# Nanobody variants against bacterial large ribosomal subunit protein bL9

Target, bL9: MKVILTKDIKGTGKKGDVIEVRDGYGRNFLLPNGLAMPASEGNIKRFEHILKEFEKKKERLIKTAGDIKAKLEEITLNIKKKAGQDGKLFGSVTPQELSDLIKKETGIYIEKKKIRIEEPIKSTGLHTFSVNIEKGIIASVKLEVEKEA

Starting nanobody (numbered sequentially): QVQLQESGGGLVQAGGSLRLSCTTSGFPFRLYAFSWFRQAPGEEREFVGEIGGVSGDTRYADSVKGRFTISRDNAKNTFYLQMNSLKTEDTAVYYCAKASYIYYGSLRYTYDPWGQGTQVTVSS

In silico complex, binder last:
């Protein structure tokens, strides 16, 4: 018989899972103890519909992340920093500065913890850094560091 | 019991191919999305790719697009990672995981349970 679990059951499944169990186990243990409810054809179809709607919402989140990636990869950000005559910065560009710059230039808020600077940005010129927008969606963003006049 | 188990890892030369399997039990496989992750020594787990449950749609990390393919066999409760044109940077422990949906004022998803992992080593 098919049942919908109403509680997490170690080794069997999680709350909300639709599972197939032996009829005796379902009728004599799961149902009487309030651990599951009968998965009627209508209830199974309703549950499948809910999962399908969650997958659609996830696809929208992934598409939005992809659009953000495309936007960030189309631009070159510019920042002015104090530097010596040799082009070396007095410090490095930080993830917080990049977060603030992205918000200023695009209106998109990216938490600093999602910004990865693989090679320290300590000189003027063109650099790249990474933004982890979603699982598997990473933007390579161009940054021009100019000497402050 | 709800279980995921990876298999098919091993040593392969760069440019070679390898197919990983993740066998599942204890839940209705066809309804859920599944993902592959990998972890190199000293690094965090990295998303590799995912196959949707009802939709069957796939998506991949950019580092593996065009080289890796995920497929599923609902009759065997198993999904696969076909890895082609392997590079030394693909060396890692590969994990499979079930995607789970949760709601905290907005839709979120997480990965639980995980498999035990299978080692893939790509030599030059």
């Amino acid at each position: 018989m098919k049942v919908i679990l109403t509680k997490d059951i170690k080794g069997t499944g999680k709350k909300g899972d639709v599972i197939e169990v032996r009829d005796g186990y379902g009728r004599n243990f799961l149902l009487p103890n309030g651990l599951a409810m009968p998965a009627s054809e209508g209830n199974i179809k309703r549950f499948e519909h809910i999962l399908k709607e969650f997958e659609k919402k996830k696809e929208r989140l992934i598409k939005t992340a992809g659009d953000i990636k495309a936007k960030l990869e189309e631009i070159t950000l510019n920042i002015k920093k104090k530097a010596g005559q040799d082009g070396k910065l007095f410090g490095s560009v930080t993830p917080q500065e990049l977060s603030d710059l992205i918000k200023k230039e695009t209106g998109i808020y990216i938490e600093k913890k999602k910004i990865r600077i693989e090679e320290p940005i300590k000189s003027t010129g063109l650099h790249t850094f990474s933004v982890n927008i979603e699982k598997g969606i990473i933007a390579s963003v161009k940054l021009e560091v100019e000497k402050e006049a | 019991q709800v279980q995921l188990q990876e298999s098919g890892g091993g040593l392969v030369q760069a440019g070679g191919s390898l197919r990983l399997s993740c066998t599942t039990s204890g839940f209705p496989f066809r309804l859920y999305a599944f993902s592959w992750f990998r972890q190199a020594p000293g690094e965090e787990r990295e998303f590799v790719g995912e196959i949707g449950g009802v939709s069957g749609d796939t998506r991949y990390a950019d580092s593996v697009k065009g080289r890796f393919t995920i497929s599923r066999d609902n009759a065997k409760n198993t999904f696969y990672l076909q890895m082609n044109s392997l590079k030394t940077e693909d060396t890692a422990v590969y994990y499979c995981a079930k995607a789970s949906y949760i709601y905290y004022g907005s839709l979120r998803y997480t990965y639980d349970p995980w498999g035990q992992g299978t080692q893939v080593t790509v030599s030059s």

All structures and outcomes described here were computed, and none was measured in an experiment.

## Mutant 1: Y32L and Y101L

In the starting nanobody, the first reference, Tyr32 in CDR1 only grazed target Asp17, Val18 and Phe47, while Tyr101 in CDR3 lay against target Phe54, Glu55 and Lys58. Both became leucine.

The mutant came out behind in the prediction and was set aside. It could not be placed confidently on the target. Leucine may have covered the helix less well than the ring of Tyr101, but the two changes were not separated.

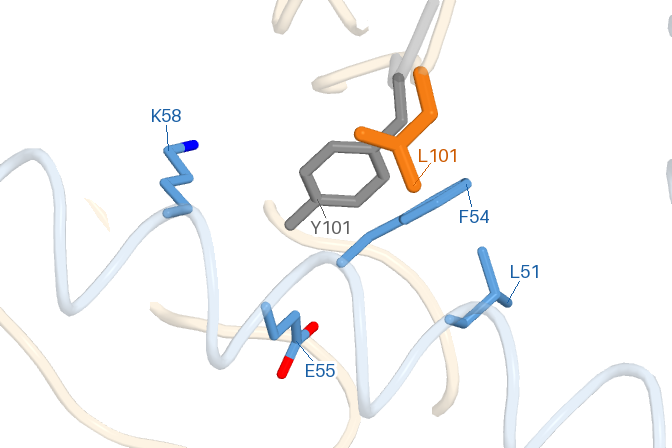
Y101L overlaid on the reference pose near target Phe54, Glu55 and Lys58, with the old side chain gray, the new one orange and target residues blue. Only one of the repeated predictions is pictured each time, with dashes for its possible hydrogen bonds; the text counts only contacts that most of the models share.

## Mutant 2: G53S

Binder Gly53, in CDR2, hydrogen-bonded through its backbone to target Glu55. Serine added a small polar side chain.

The change was predicted to be deleterious and was not kept. No reliable pose emerged, and the old contact does not explain why, since serine can make the same backbone bond.

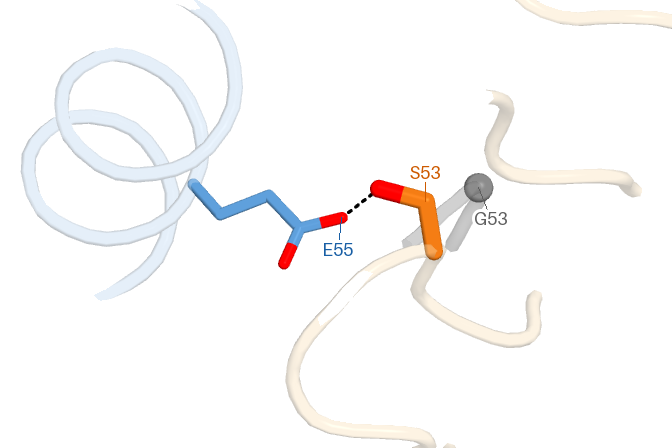
G53S beside target Glu55.

## Mutant 3: R30Y and V54F

Arg30 in CDR1 formed a salt bridge with target Glu48. Val54 in CDR2 touched target Lys52 and made a backbone hydrogen bond to Glu55. Both received aromatic side chains.

This mutant was predicted to bind far more tightly and became the reference. Tyr30 hydrogen-bonded to Glu48 and rested against it, while binder Phe54 spread across target Glu48, Leu51, Lys52 and Glu55, keeping the backbone bond. Elsewhere, binder Val2 and Phe27 gained contact with target Ile19, and binder Ser55 lost its side-chain bond to Glu55. Glutamate and lysine have nonpolar stems, so even a charged helix can support a ring. That extra packing probably helped, though neither change can be credited alone.

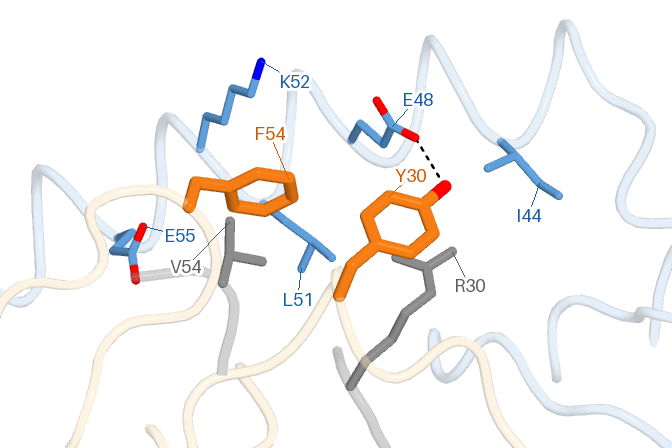
R30Y and V54F with target Glu48, Leu51, Lys52 and Glu55.

## Mutant 4: F27I and L107Y

Isoleucine replaced binder Phe27, which leaned on target Ile19. Tyrosine replaced Leu107 in CDR3, which sat against target Phe54, Lys57 and Lys58.

The pair was expected to reduce affinity greatly, so mutant 3 remained the reference. The binder's position became uncertain. Losing a ring at 27 or crowding the helix at 107 could have been responsible.

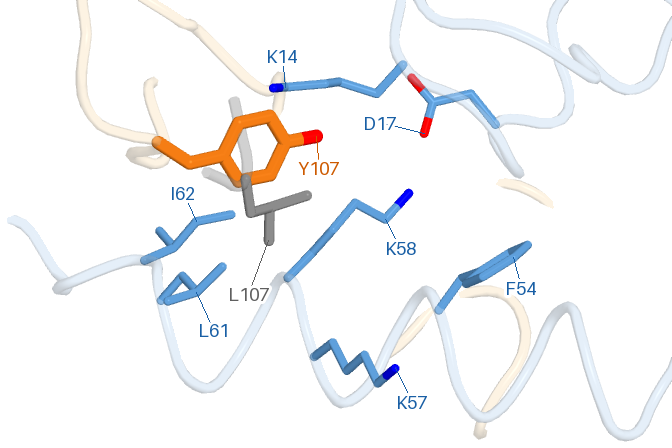
L107Y with target Phe54, Lys57 and Lys58.

## Mutant 5: E50Y

Glu50 in CDR2, the salt-bridge partner of target Lys58, became tyrosine.

This single change was predicted to be very harmful and was dropped. With no dependable pose to inspect, the likeliest explanation is that a bulky neutral ring could not replace the negative charge beside the lysine.

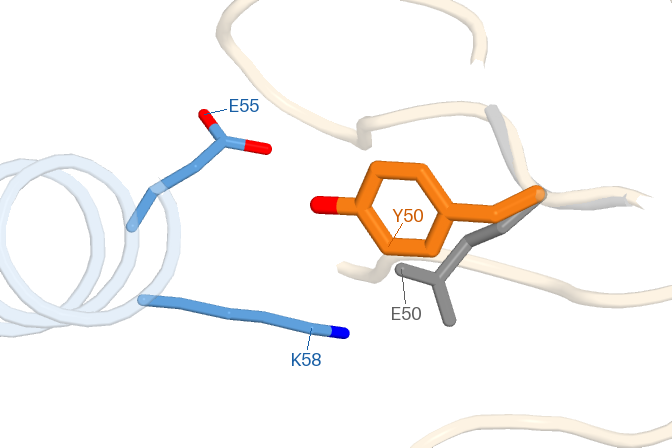
E50Y overlaid on the reference pose near target Glu55 and Lys58.

## Mutant 6: Y32Q and F54I

In the reference, binder Tyr32 hydrogen-bonded to the backbone of target Val18, and binder Phe54 covered the helix from Glu48 to Glu55. They became glutamine and isoleucine, respectively.

The mutant came out far behind in the prediction, leaving the reference unchanged. Its contacts could not be assigned with confidence. Isoleucine is hydrophobic but branches near the backbone, and it may have lacked the ring's reach. Glutamine's share is unknown.

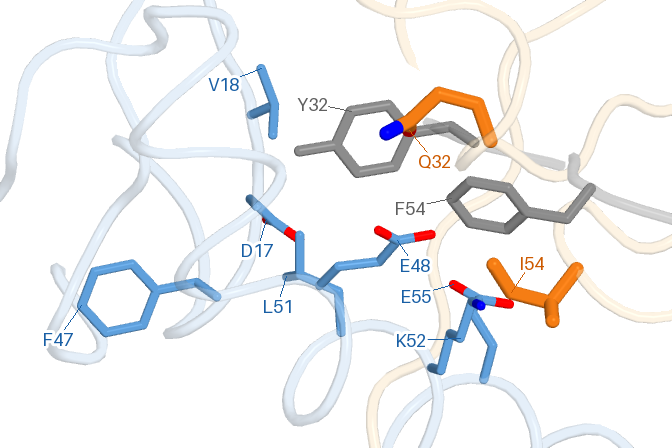
Y32Q and F54I with target Val18, Glu48, Leu51, Lys52 and Glu55.

## Mutant 7: K98R and Y101R

Two CDR3 residues became arginine: Lys98, which paired with target Asp17, and Tyr101, which rested on target Phe54 and Lys58.

Much weaker binding was predicted, and neither change was retained. No trustworthy complex resulted. Arginine preserves the charge at 98 but alters its geometry, and at 101 it would bring a positive charge near Lys58. Either might have unsettled this pose.

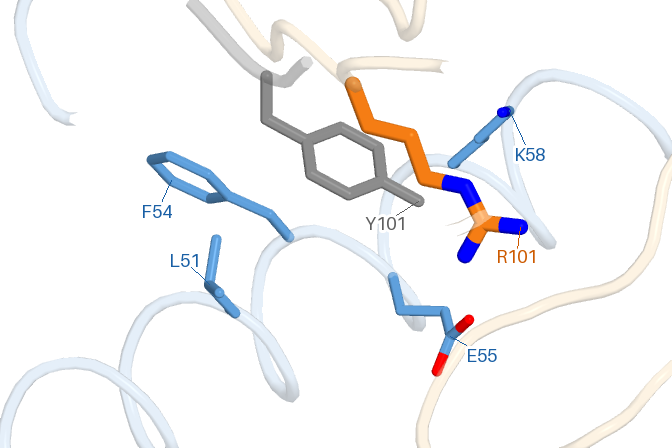
Y101R overlaid on the reference pose near target Phe54 and Lys58.

## Mutant 8: L31N and S100L

Binder Leu31, nestled among target Val18, Glu48 and Leu51, became asparagine. Binder Ser100, hydrogen-bonded to target Asp17, became leucine.

Together the changes were predicted to be strongly deleterious and were discarded. The pose was unresolved. Asparagine would put a polar amide in a largely hydrophobic spot, and leucine has no hydroxyl to offer Asp17, so both were plausible causes.

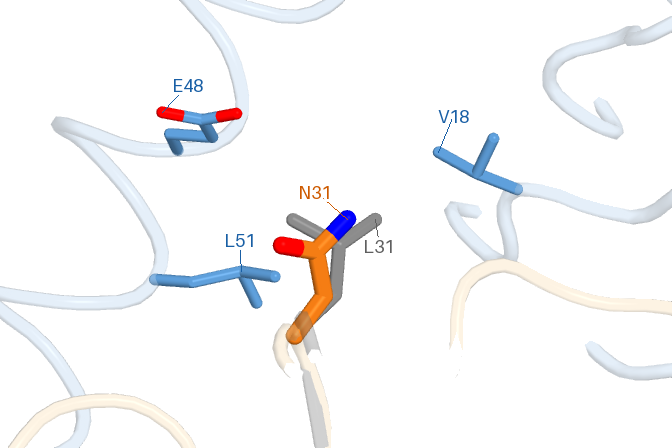
L31N overlaid on the reference pose near target Val18, Glu48 and Leu51.

## Mutant 9: F27E and Y109H

Glutamate took the place of binder Phe27, next to target Ile19. Histidine replaced Tyr109 in CDR3, which lay along target Lys58 and hydrogen-bonded to Glu134.

The prediction put this mutant far behind the reference, which stayed in place. No convincing pose was found. A charge would probably suit Ile19 poorly, and the shorter histidine may not have reached Glu134.

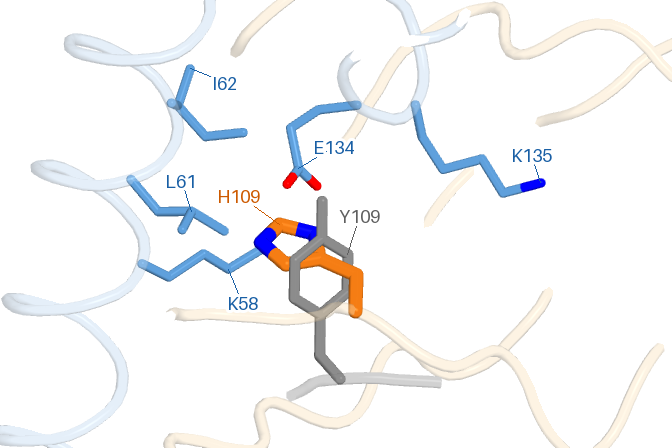
Y109H overlaid on the reference pose near target Lys58 and Glu134.

## Mutant 10: Y109K and Y111M

Here binder Tyr109, which touched target Lys58 and Glu134, became lysine. Nearby Tyr111, which rested on target Lys135, became methionine.

These changes were expected to reduce affinity sharply and were not carried forward. The binder had no clear placement. Lysine could in principle pair with Glu134, but repulsion from the target's lysines, or the loss of either ring, may have outweighed that.

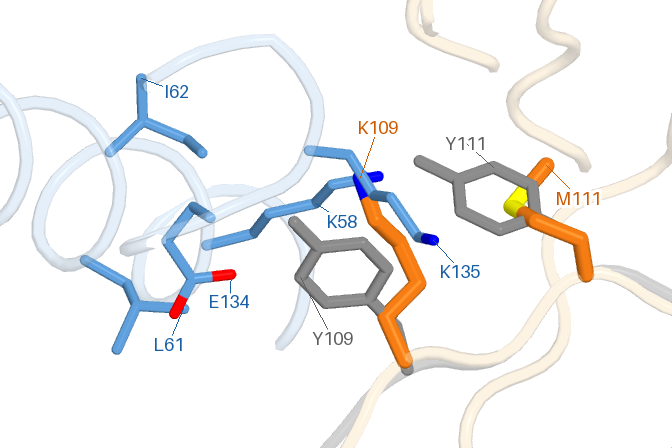
Y109K and Y111M overlaid on the reference pose near target Lys58, Glu134 and Lys135.

## Mutant 11: F27L and Y32F

Both changes lay in CDR1. Phe27, against target Ile19, became leucine, and Tyr32, bonded to the backbone of target Val18, became phenylalanine.

The mutant was predicted to bind much more weakly and was set aside. Its pose was unreliable. Phenylalanine lacks tyrosine's hydrogen-bonding hydroxyl, and leucine offers less surface than a ring, so even these conservative changes may have removed useful contacts.

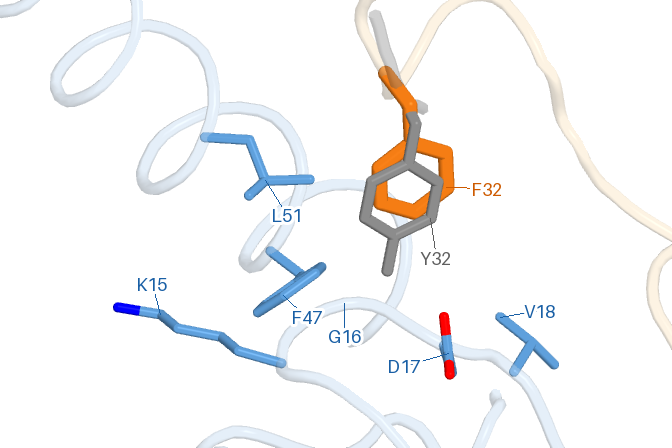
Y32F with target Gly16, Asp17 and Val18.

## Mutant 12: Y32Q and Y101R

This mutant combined glutamine in place of binder Tyr32, the partner of the target's Val18 backbone, with arginine in place of binder Tyr101, which touched target Phe54 and Lys58.

The combination was predicted to be roughly neutral, and mutant 3 stayed the reference. The binder, however, adopted a different pose. Gln32 had no steady contact, while Arg101 formed a salt bridge with target Asp17, touched Ile19 and made a backbone-to-backbone hydrogen bond with Glu20. These strand contacts may have compensated for those lost, showing how similar outcomes can conceal different interfaces.

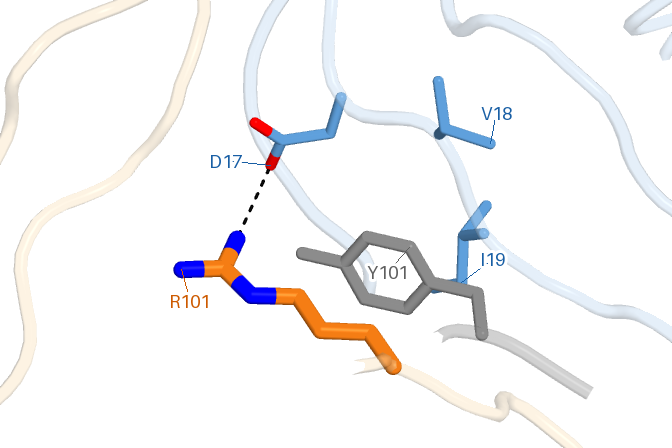
Y101R near target Asp17, Val18 and Ile19, with the reference binder overlaid on the mutant's pose.

## Mutant 13: Y109R

Binder Tyr109, which lay on target Lys58 and bonded to Glu134, was changed alone to arginine.

This was predicted to be highly harmful and was not kept. No pose could be trusted. Like the histidine and lysine mutants, but without a second change, it suggested that the site favored tyrosine's combination of a neutral ring and a hydroxyl.

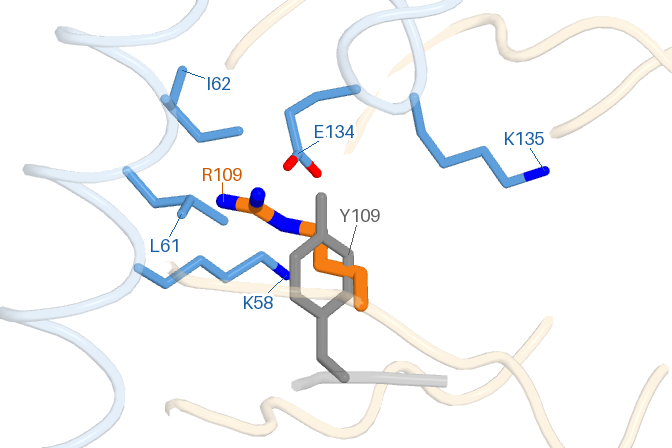
Y109R overlaid on the reference pose near target Lys58, Glu134 and Lys135.

## Mutant 14: F54V and Y101R

Binder Phe54, spanning target Glu48, Leu51, Lys52 and Glu55, returned to valine. Binder Tyr101, against target Phe54 and Lys58, again became arginine.

The mutant came out behind in the prediction and was dropped. Its pose differed from the reference: Val54 touched target Gly16, and Arg101 engaged Asp17, Ile19 and Glu20 as in mutant 12. The shared arginine may have encouraged the shift, while the smaller valine perhaps supplied less packing.

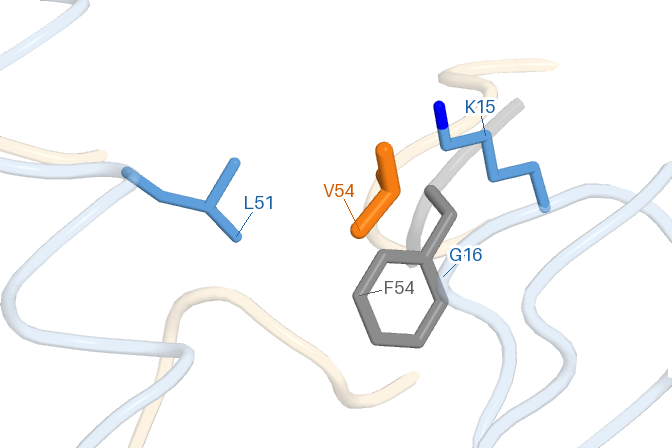
F54V with target Lys15, Gly16 and Leu51, the reference binder being overlaid on the mutant's pose.

## Mutant 15: P28S and G53S

Serine replaced both Pro28 in CDR1, which touched target Lys2 and Val18, and Gly53 in CDR2, whose backbone bonded to target Glu55.

The pair was expected to enhance affinity, and this mutant became the reference. Ser28 stayed against Val18 and formed a backbone-to-backbone hydrogen bond with it, possibly because serine has the amide hydrogen that proline lacks. Ser53 kept its backbone bond to Glu55 and added one from its side chain. Binder Tyr32 gained a bond to the backbone of target Gly16, while binder Val2 left Ile19.

G53S alone had been unfavorable in mutant 2. Its effect may have depended on its surroundings, such as the neighboring Phe54, or P28S may have outweighed its cost.

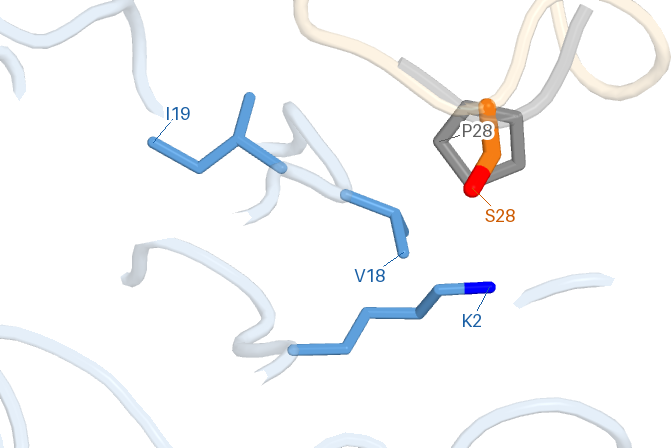
P28S with target Lys2, Val18 and Ile19.

## Mutant 16: F54V and Y111M

Binder Phe54, still covering the helix from Glu48 to Glu55, became valine. Binder Tyr111, on target Lys135, became methionine.

Binding was predicted to be far weaker, so mutant 15 remained the reference. The complex was poorly defined. Lost aromatic packing was a likely cause, although neither change was tested alone.

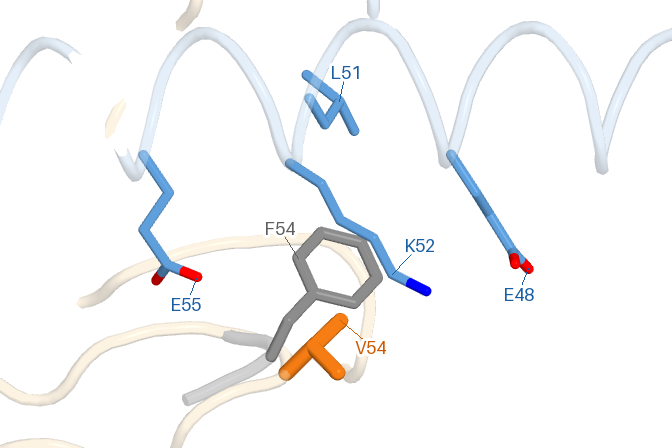
F54V overlaid on the reference pose near target Glu48, Leu51, Lys52 and Glu55.

## Mutant 17: S100R

In the current reference, Ser100 in CDR3 only brushed target Lys14. It became arginine.

The change was predicted to be beneficial and was kept. Arg100 formed a salt bridge with target Asp8 and lay along Lys14, and binder Leu31 gained contact with target Phe47. The longer side chain probably helped by reaching an acidic partner beyond serine's range.

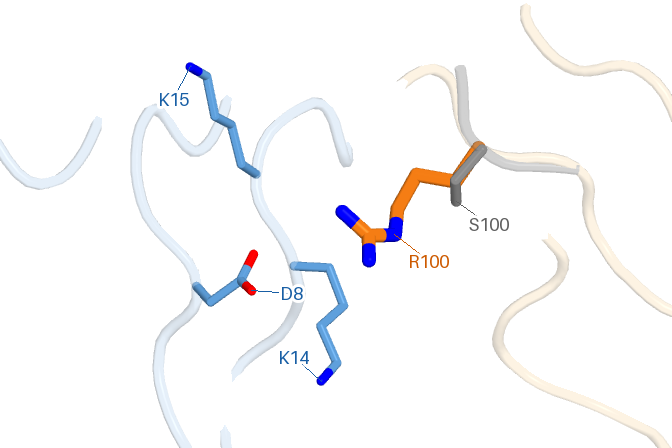
S100R with target Asp8, Lys14 and Lys15.

## The resulting design

Mutant 17 was the best overall. Carrying P28S, R30Y, G53S, V54F and S100R, it came out far ahead of the starting nanobody in the prediction, with a confidently modelled interface.

Final sequence: QVQLQESGGGLVQAGGSLRLSCTTSGFSFYLYAFSWFRQAPGEEREFVGEIGSFSGDTRYADSVKGRFTISRDNAKNTFYLQMNSLKTEDTAVYYCAKARYIYYGSLRYTYDPWGQGTQVTVSS

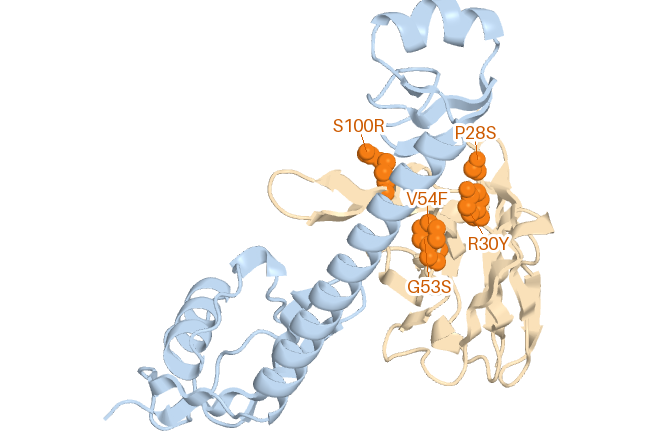
The final complex, with the target pale blue, the binder pale orange and side chains that differ from the start as orange spheres.

## What this target wants from a binder

Along the target helix, the predictions favored aromatic and hydrophobic side chains: binder Tyr30, Leu31 and Phe54 around target Glu48, and binder Tyr101, Leu107 and Tyr109 around target Lys58. Single changes gave the clearest support for keeping an acid at binder position 50 and tyrosine at 109.

At the target strand around Val18, the favored design offered backbone hydrogen bonds from Ser28 and Tyr32, while its Ser53 bonded to Glu55 on the helix. It also matched charges, pairing binder Lys98, Arg100 and Asp112 with target Asp17, Asp8 and Lys14, respectively.

The predictions argued against positive side chains at 109 and against trading Glu50 for a neutral ring. Less certainly, because those changes came in pairs, they also disfavored a polar residue at binder position 31 and the loss of rings at 27, 54 and 111.